# Fitting a helical minibinder to a fungal DUF1748 protein

A largely hydrophobic helical surface poses a problem of specificity: nonpolar side chains can meet it in many orientations, while its scattered polar groups need partners if they become buried. The target here, a fungal DUF1748-domain-containing protein, presented such a surface to an 84-residue minibinder. All structures and binding outcomes described below were computed, and none was measured.

Target sequence: MWGKLFHYTVDAMLVTTVLAGIKRNTGLQPATSKIENADVRGYVEKYLQLGERVLDESLPYMKVSPFFEDEN

Starting binder sequence: SEAEVDETEAAAEAELDGIAEAAGNSPDAEEIVRGGKLRLRRLKRFVKSLMRAAPPHDSKLRRSIVTNFKVATVIYINIVKALN

Co-folded model of the target and the binder:
């Protein structure tokens, strides 16, 4: 069953998206340059870039969606 | 506030139920929705842990955590739609 694999993958993506948003709001970011293992460092950097891309793709939806145009 | 996080999670679960109904309540859609509710509950607990770890006087950080939880919830719902 591939459903369990999707759950773990989606969970990881949601976490990286939250991290990207916190980075933008607070300036805190993971220190990937301190990771000595090149395979792990590369994977982590791609993982964090994925969160940035997901967040960027979501912003247009939030700006033009009914959720955002209602500024109460 | 933790109340806002709870409300956001509940609204997301309702949206997941609507997605399953739009898909005709297929077995795959219902399985994805069921797993998605459990995931949203885990993400909610993660976010609450972040809020409790944040300095009490840093309201900007705490607001950022709540806002990004909302963003992640919307993104997750879009992923569920793509799987269906």
């Amino acid at each position: 069953m591939w459903g369990k694999l999707f759950h773990y993958t989606v969970d990881a993506m949601l976490v990286t998206t939250v991290l990207a948003g916190i980075k933008r709001n607070t300036g805190l970011q993971p220190a990937t340059s301190k990771i000595e293992n090149a395979d792990v460092r590369g994977y982590v950097e791609k993982y964090l870039q994925l969160g940035e891309r997901v967040l960027d793709e979501s912003l247009p939806y939030m700006k033009v969606s009914p959720f955002f145009e209602d500024e109460n | 506030s933790e109340a806002e996080v709870d409300e956001t999670e509940a609204a997301a679960e309702a949206e997941l139920d609507g997605i399953a109904e739009a898909a005709g309540n297929s077995p795959d859609a219902e399985e994805i929705v069921r797993g998605g509710k459990l995931r949203l509950r885990r993400l909610k607990r993660f976010v609450k842990s972040l809020m409790r770890a944040a300095p009490p006087h840093d309201s900007k950080l705490r607001r950022s955590i709540v806002t990004n939880f909302k963003v992640a919830t919307v993104i997750y719902i879009n992923i569920v739609k793509a799987l269906n």

Each variant was made from the current lead, initially the starting design, and compared with it. All mutations were in the binder.

## Helix 3 and its neighbouring helices

The first variant carried Asn68Ile in helix 3. The starting design could not be placed reliably on the target, so neither Asn68 nor any of its other residues had assignable contacts. The variant ranked lower. Its placement was also uncertain, leaving the cost of this polar-to-nonpolar change unexplained.

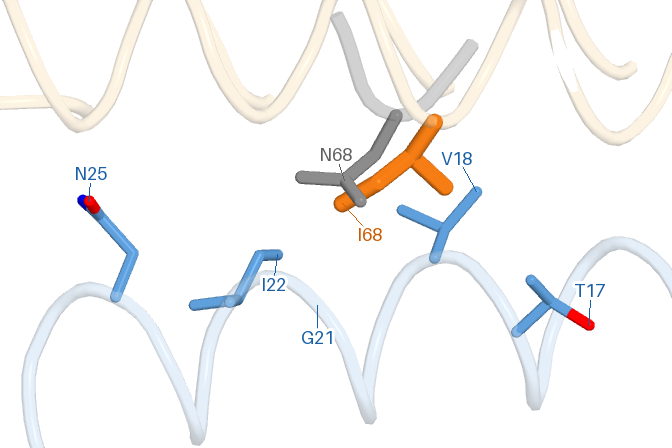
Asn68Ile near target Val18, Gly21 and Asn25, with the old side chain in gray, the new one in orange and target residues in blue. Throughout, dashed lines are the polar contacts of just the one model drawn; the discussion ignores those that don't recur across predictions.

Leu83Gln put an amide near the end of helix 3, where the leucine had no known partner. The ranking stayed about the same, and the mutation was not kept. Gln83 only grazed target Phe6, perhaps too lightly to matter.

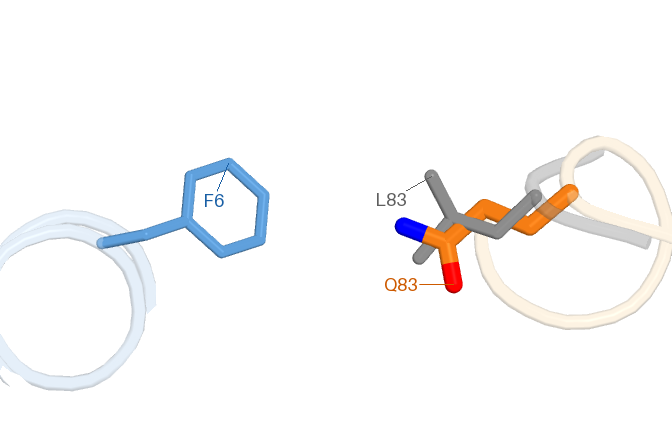
Leu83Gln beside target Phe6, with the old binder superimposed on the new pose.

Glu15Ile + Arg39Tyr + Leu83Met changed one residue in each helix, all with undefined contacts. This combination ranked below the current lead. No dependable binding mode emerged, and the effect of removing the charges could not be separated from that of the methionine.

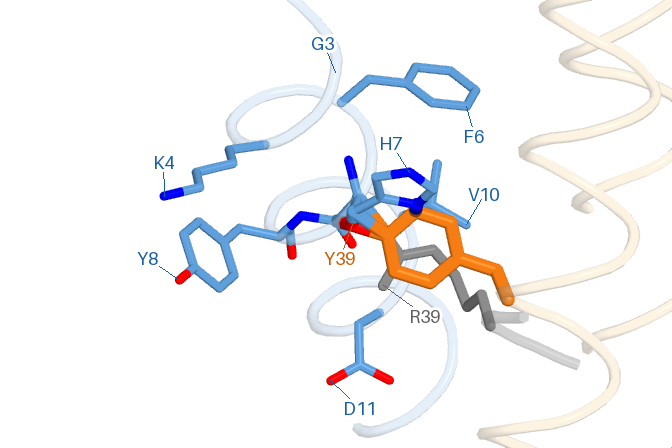
Arg39Tyr near target Phe6, His7, Val10 and Asp11.

Leu50Gln + Leu61Ser + Ser64Gln made leucines in helices 2 and 3 polar and lengthened a helix 3 serine, again without known partners. It ranked lower. The complex remained unresolved, although losing the leucines may have weakened the binder's core or its hydrophobic face.

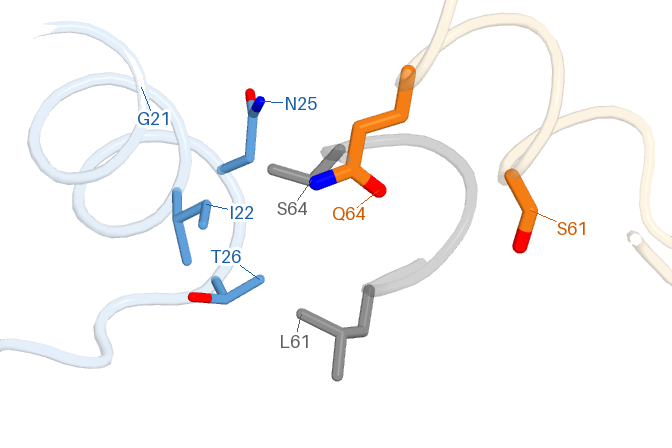
Ser64Gln and Leu61Ser near target Gly21, Ile22, Asn25 and Thr26.

Leu83Pro revisited the unplaced leucine at the end of helix 3. The variant ranked about level with the current lead and was set aside. Pro83 made no persistent target contact, and so near the terminus, proline probably had little helix to disrupt.

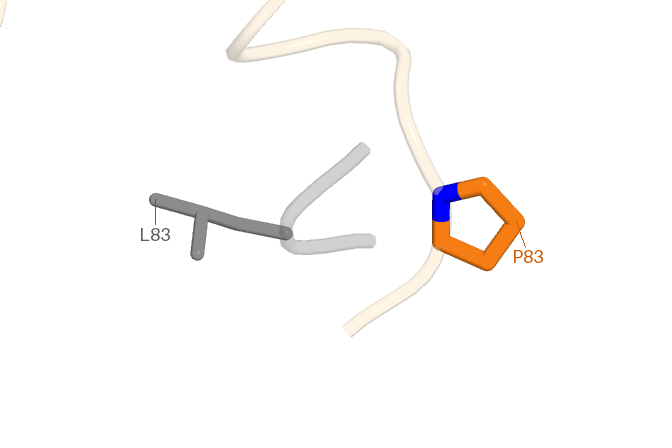
Leu83Pro, with the old binder superimposed on the new pose and no target residue close enough to draw.

Ala72Glu + Ile75Val + Ile79Val added a charge and shortened two side chains along helix 3, where contacts were likewise unknown. A lower ranking followed. With the orientation still uncertain, an unfavorable charge or reduced hydrophobic surface could only be conjectured.

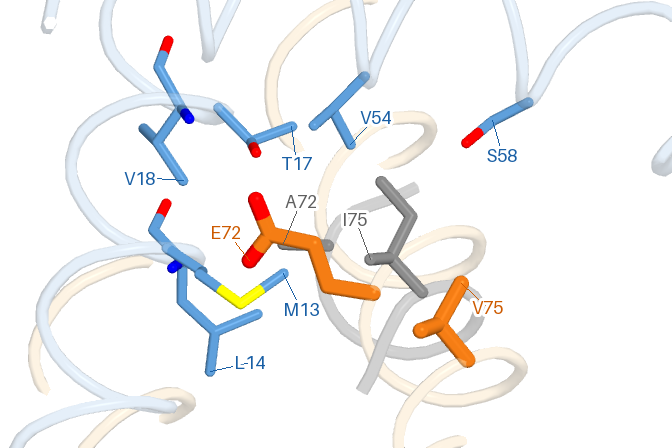
Ala72Glu and Ile75Val near target Leu14, Val18, Val54 and Ser58.

Asn68Arg exchanged the short amide, its partners still undefined, for a long cation. The variant ranked lower and had no trustworthy placement. Together with Asn68Ile, this suggested that neither a branched hydrocarbon nor a bulky charge suited the position.

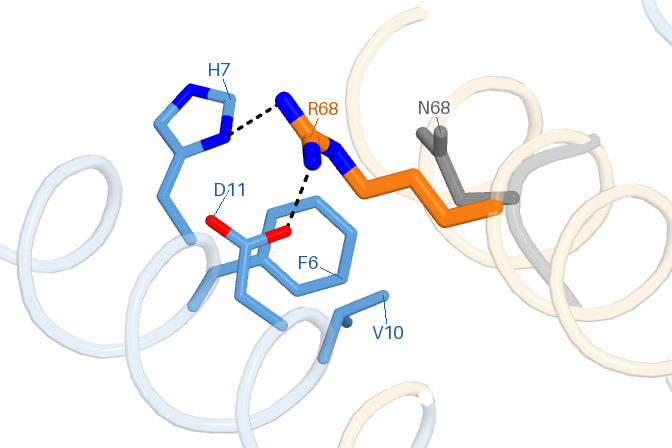
Asn68Arg with target Phe6, His7, Val10 and Asp11, the old binder superimposed on the new pose.

Tyr76Asn replaced a large helix 3 aromatic, also of unknown contacts, with a small amide. It ranked far higher and became the current lead. The binder now adopted a defined pose, with Asn76 against target Leu14. Because leucine offers an amide no side-chain hydrogen bond, the gain plausibly came from removing a ring that had obstructed close packing.

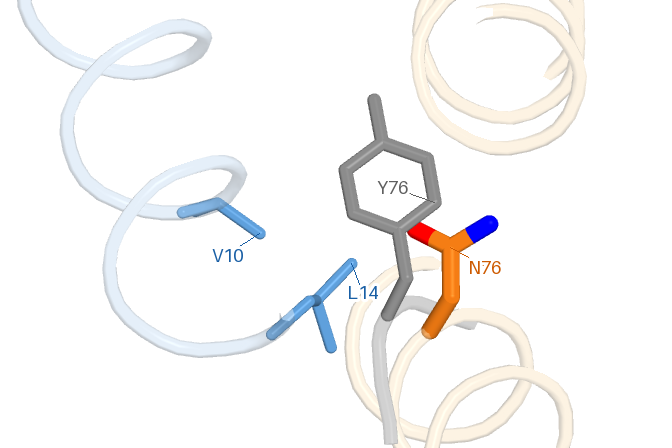
Tyr76Asn beside target Val10 and Leu14.

## The region around target Asn25 and the binder's periphery

Ala11Glu + Gly35Tyr + Asn68Gln spanned all three helices. In the current lead, Ala11 touched target Phe67 and Gly35 brushed target His7. Asn68 lay against target Val18 and Gly21, hydrogen bonding to the Gly21 backbone and to target Asn25. The ranking was essentially unchanged, and the set was not retained. Glu11 still met Phe67, Tyr35 rested on His7, and Gln68 touched target Val18, Gly21 and Ile22 without the hydrogen bonds. Binder Arg39 also gained contact with target Asp11 and Leu14, and binder Leu43 with target Val15. Added packing may have offset the lost polar interactions.

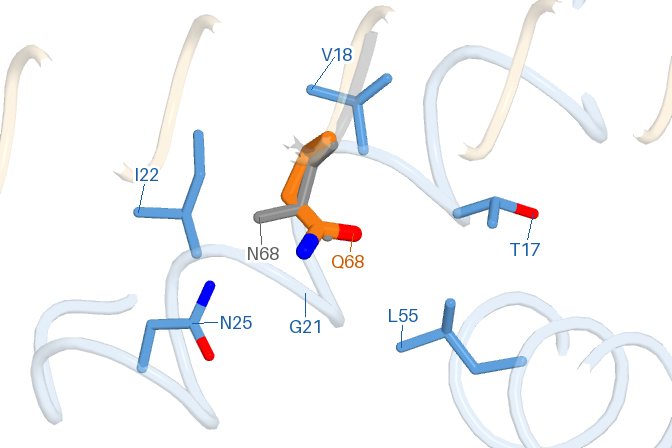
Asn68Gln among target Val18, Gly21, Ile22 and Asn25.

Glu30Lys reversed a helix 2 charge that had no lasting target contact. It ranked about the same, so the current lead stood. Lys30 was equally uninvolved, consistent with a position outside the interface.

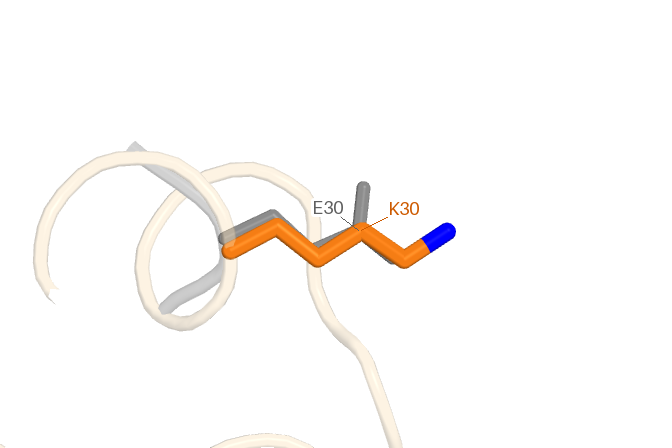
Glu30Lys, with no target residue close enough to draw.

Ser64Asn enlarged a helix 3 residue that both touched and hydrogen bonded to target Asn25. This variant ranked lower. Asn64 contacted target Asn25 and Thr26 but formed no hydrogen bond. Binder Asn68 also lost its bond to Asn25, and binder Lys60 its contact with Thr26. The larger side chain probably disturbed a closely spaced polar network that a hydroxyl could fit.

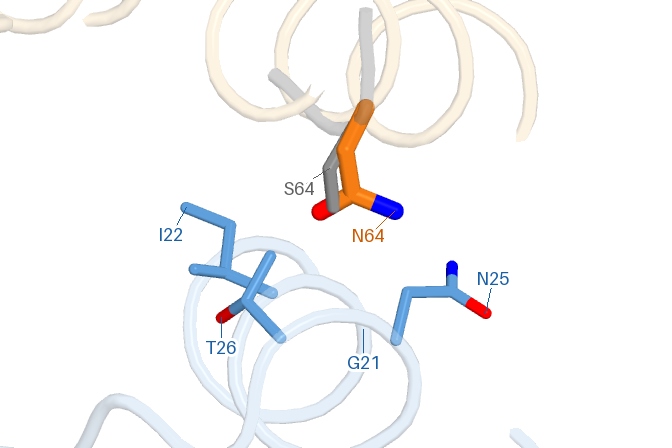
Ser64Asn beside target Ile22, Asn25 and Thr26.

Ala11Glu + Ala20Leu + Glu30Lys altered helices 1 and 2. Of the original residues, only Ala11 steadily touched the target, at Phe67. The combination ranked higher, and all three mutations passed into the current lead. Glu11 kept the Phe67 contact, while Leu20 and Lys30 had no regular target partner, so the contacts did not explain the gain. Leu20 might have stabilized the binder's fold, but it was never tested alone.

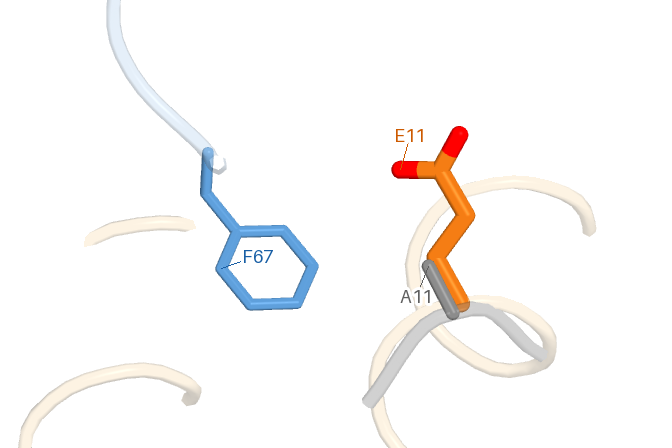
Ala11Glu beside target Phe67.

His57Asn changed the loop between helices 2 and 3, where the histidine did not consistently reach the target. The ranking hardly moved, and histidine was retained. Asn57 also stayed out of the interface, which probably accounted for the tolerance.

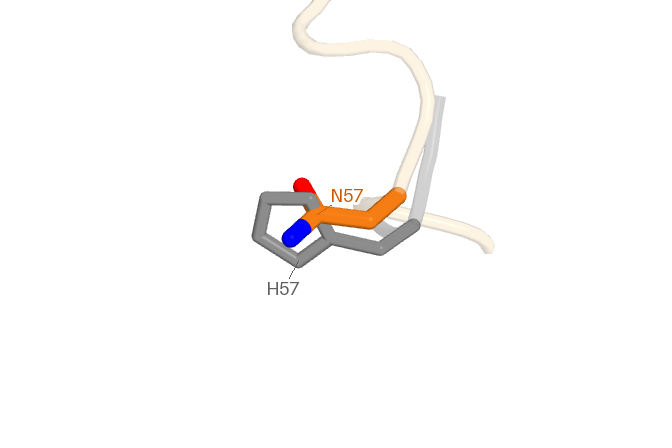
His57Asn, with no target residue within drawing range.

Thr8Gly + Asn68Tyr + Leu83Ala altered three interface residues. Thr8 in helix 1 had touched target Phe67, and Leu83 target Phe6. Asn68 had sat against target Val18 and Gly21, bonding to the Gly21 backbone and target Asn25. The variant ranked below the current lead. Tyr68 reached target Val18, Gly21, Asn25 and Leu55 without hydrogen bonding, while Gly8 and Ala83 made no stable contact. Binder Leu43 and Leu61 gained target Val15 and Thr26, respectively, but binder Glu11 and Ala12 lost Phe67, and binder Phe46 lost Val18. The ring may have shifted the helices as the truncations loosened the ends, although no single mutation could be blamed.

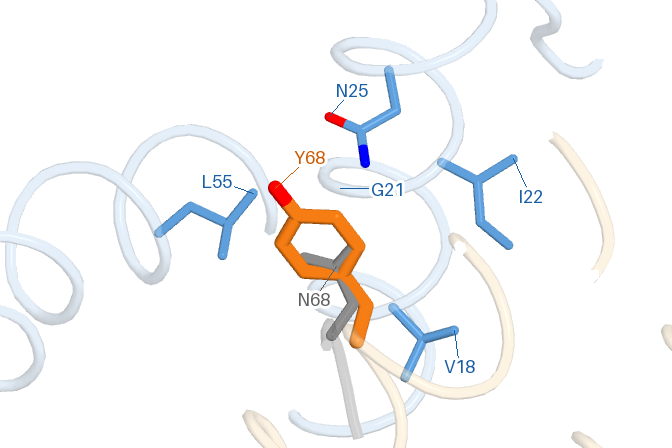
Asn68Tyr among target Val18, Gly21, Asn25 and Leu55.

## Helices 1 and 2 on the flanks of the interface

Val5Pro replaced a residue near the start of helix 1 that had no sustained target contact. The variant ranked far higher and became the current lead. Pro5 did not engage the target either, so direct contacts offered no explanation. Proline is often accommodated in a helix's first turn, and its rigidity may have helped position the segment facing target Phe67.

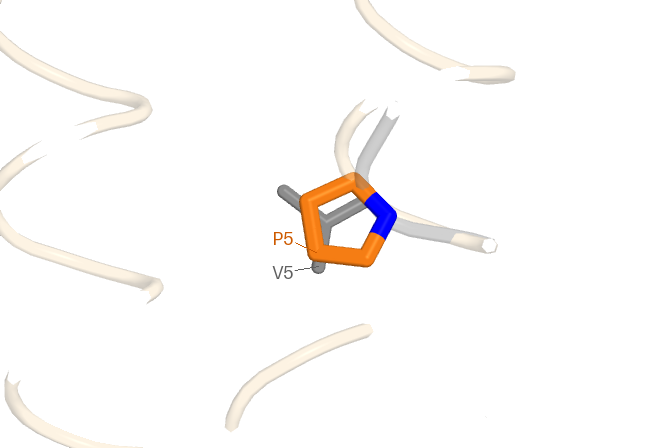
Val5Pro, with no target residue near enough to show.

Arg39Leu removed a helix 2 side chain that hydrogen bonded to target His7 and leaned on target Val10. It ranked lower. Leu39 touched target Trp2, His7, Val10 and Asp11, but the hydrogen bond was gone. Broader contact apparently did not compensate for placing a nonpolar group beside histidine and aspartate. The earlier combination containing Arg39Tyr was compatible with a preference for arginine, without establishing it.

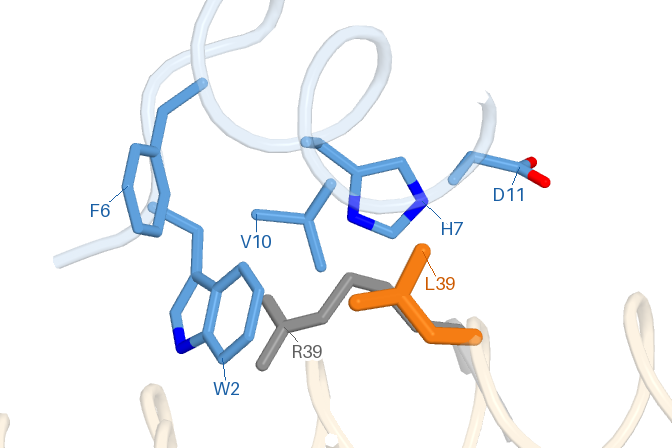
Arg39Leu among target Trp2, His7, Val10 and Asp11.

Ala12Gly removed a helix 1 methyl group from a residue resting on target Phe67. The variant ranked roughly level with the current lead and was not adopted. Gly12 only skimmed the ring, but binder Thr73 gained contact with it, possibly making up the difference.

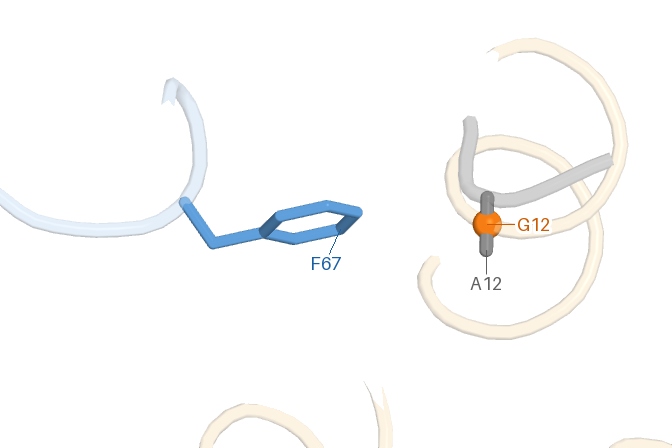
Ala12Gly beside target Phe67.

## The interface as a whole

The best design overall carried Val5Pro + Ala11Glu + Ala20Leu + Glu30Lys + Tyr76Asn. It ranked far higher than the starting design, and its interface was predicted with confidence.

Final binder sequence: SEAEPDETEAEAEAELDGILEAAGNSPDAKEIVRGGKLRLRRLKRFVKSLMRAAPPHDSKLRRSIVTNFKVATVININIVKALN

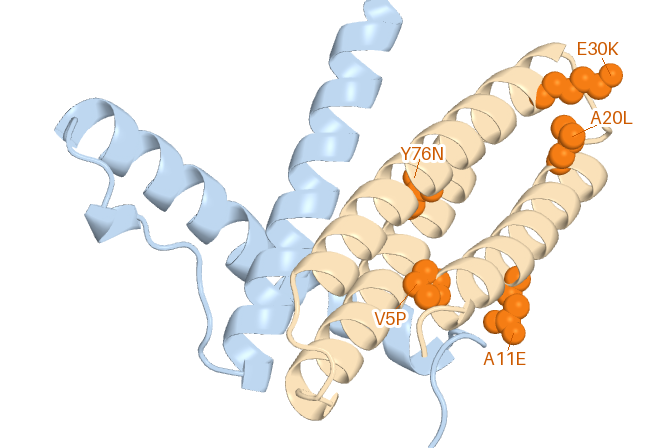
The final complex, with the target in pale blue, the binder in pale orange and side chains differing from the start as orange spheres.

The predictions favored a mostly hydrophobic face centred on helix 3. Binder Leu61 and Ile65 met target Leu28 and Ile22, respectively, while binder Ala72, Ile75 and Asn76 gathered around target Leu14. Binder Val71 and Val74 together covered target Tyr61, Met62, Phe67 and Phe68. From helix 2, Leu43 joined the cluster at target Leu14, and Phe46 spanned target Val15, Val18 and Leu19. Helix 1 cradled target Phe67 with Thr8, Glu11, Ala12 and Glu15. Most of these positions were never mutated individually, so their roles were inferred from the modelled structure.

The clearest predicted preferences were for compact asparagine over tyrosine at binder position 76, and for proline over valine at position 5, outside the contact surface. The target's polar groups were best served by short hydrogen-bonding partners, binder Ser64 and Asn68 at target Asn25, and by binder Arg39 at target His7. Binder positions 12, 30, 57 and 83 tolerated the single mutations tried. The predictions argued against an aromatic ring at 76, enlargement at 64, isoleucine or arginine at 68, and trading the hydrogen bond at 39 for more nonpolar contact.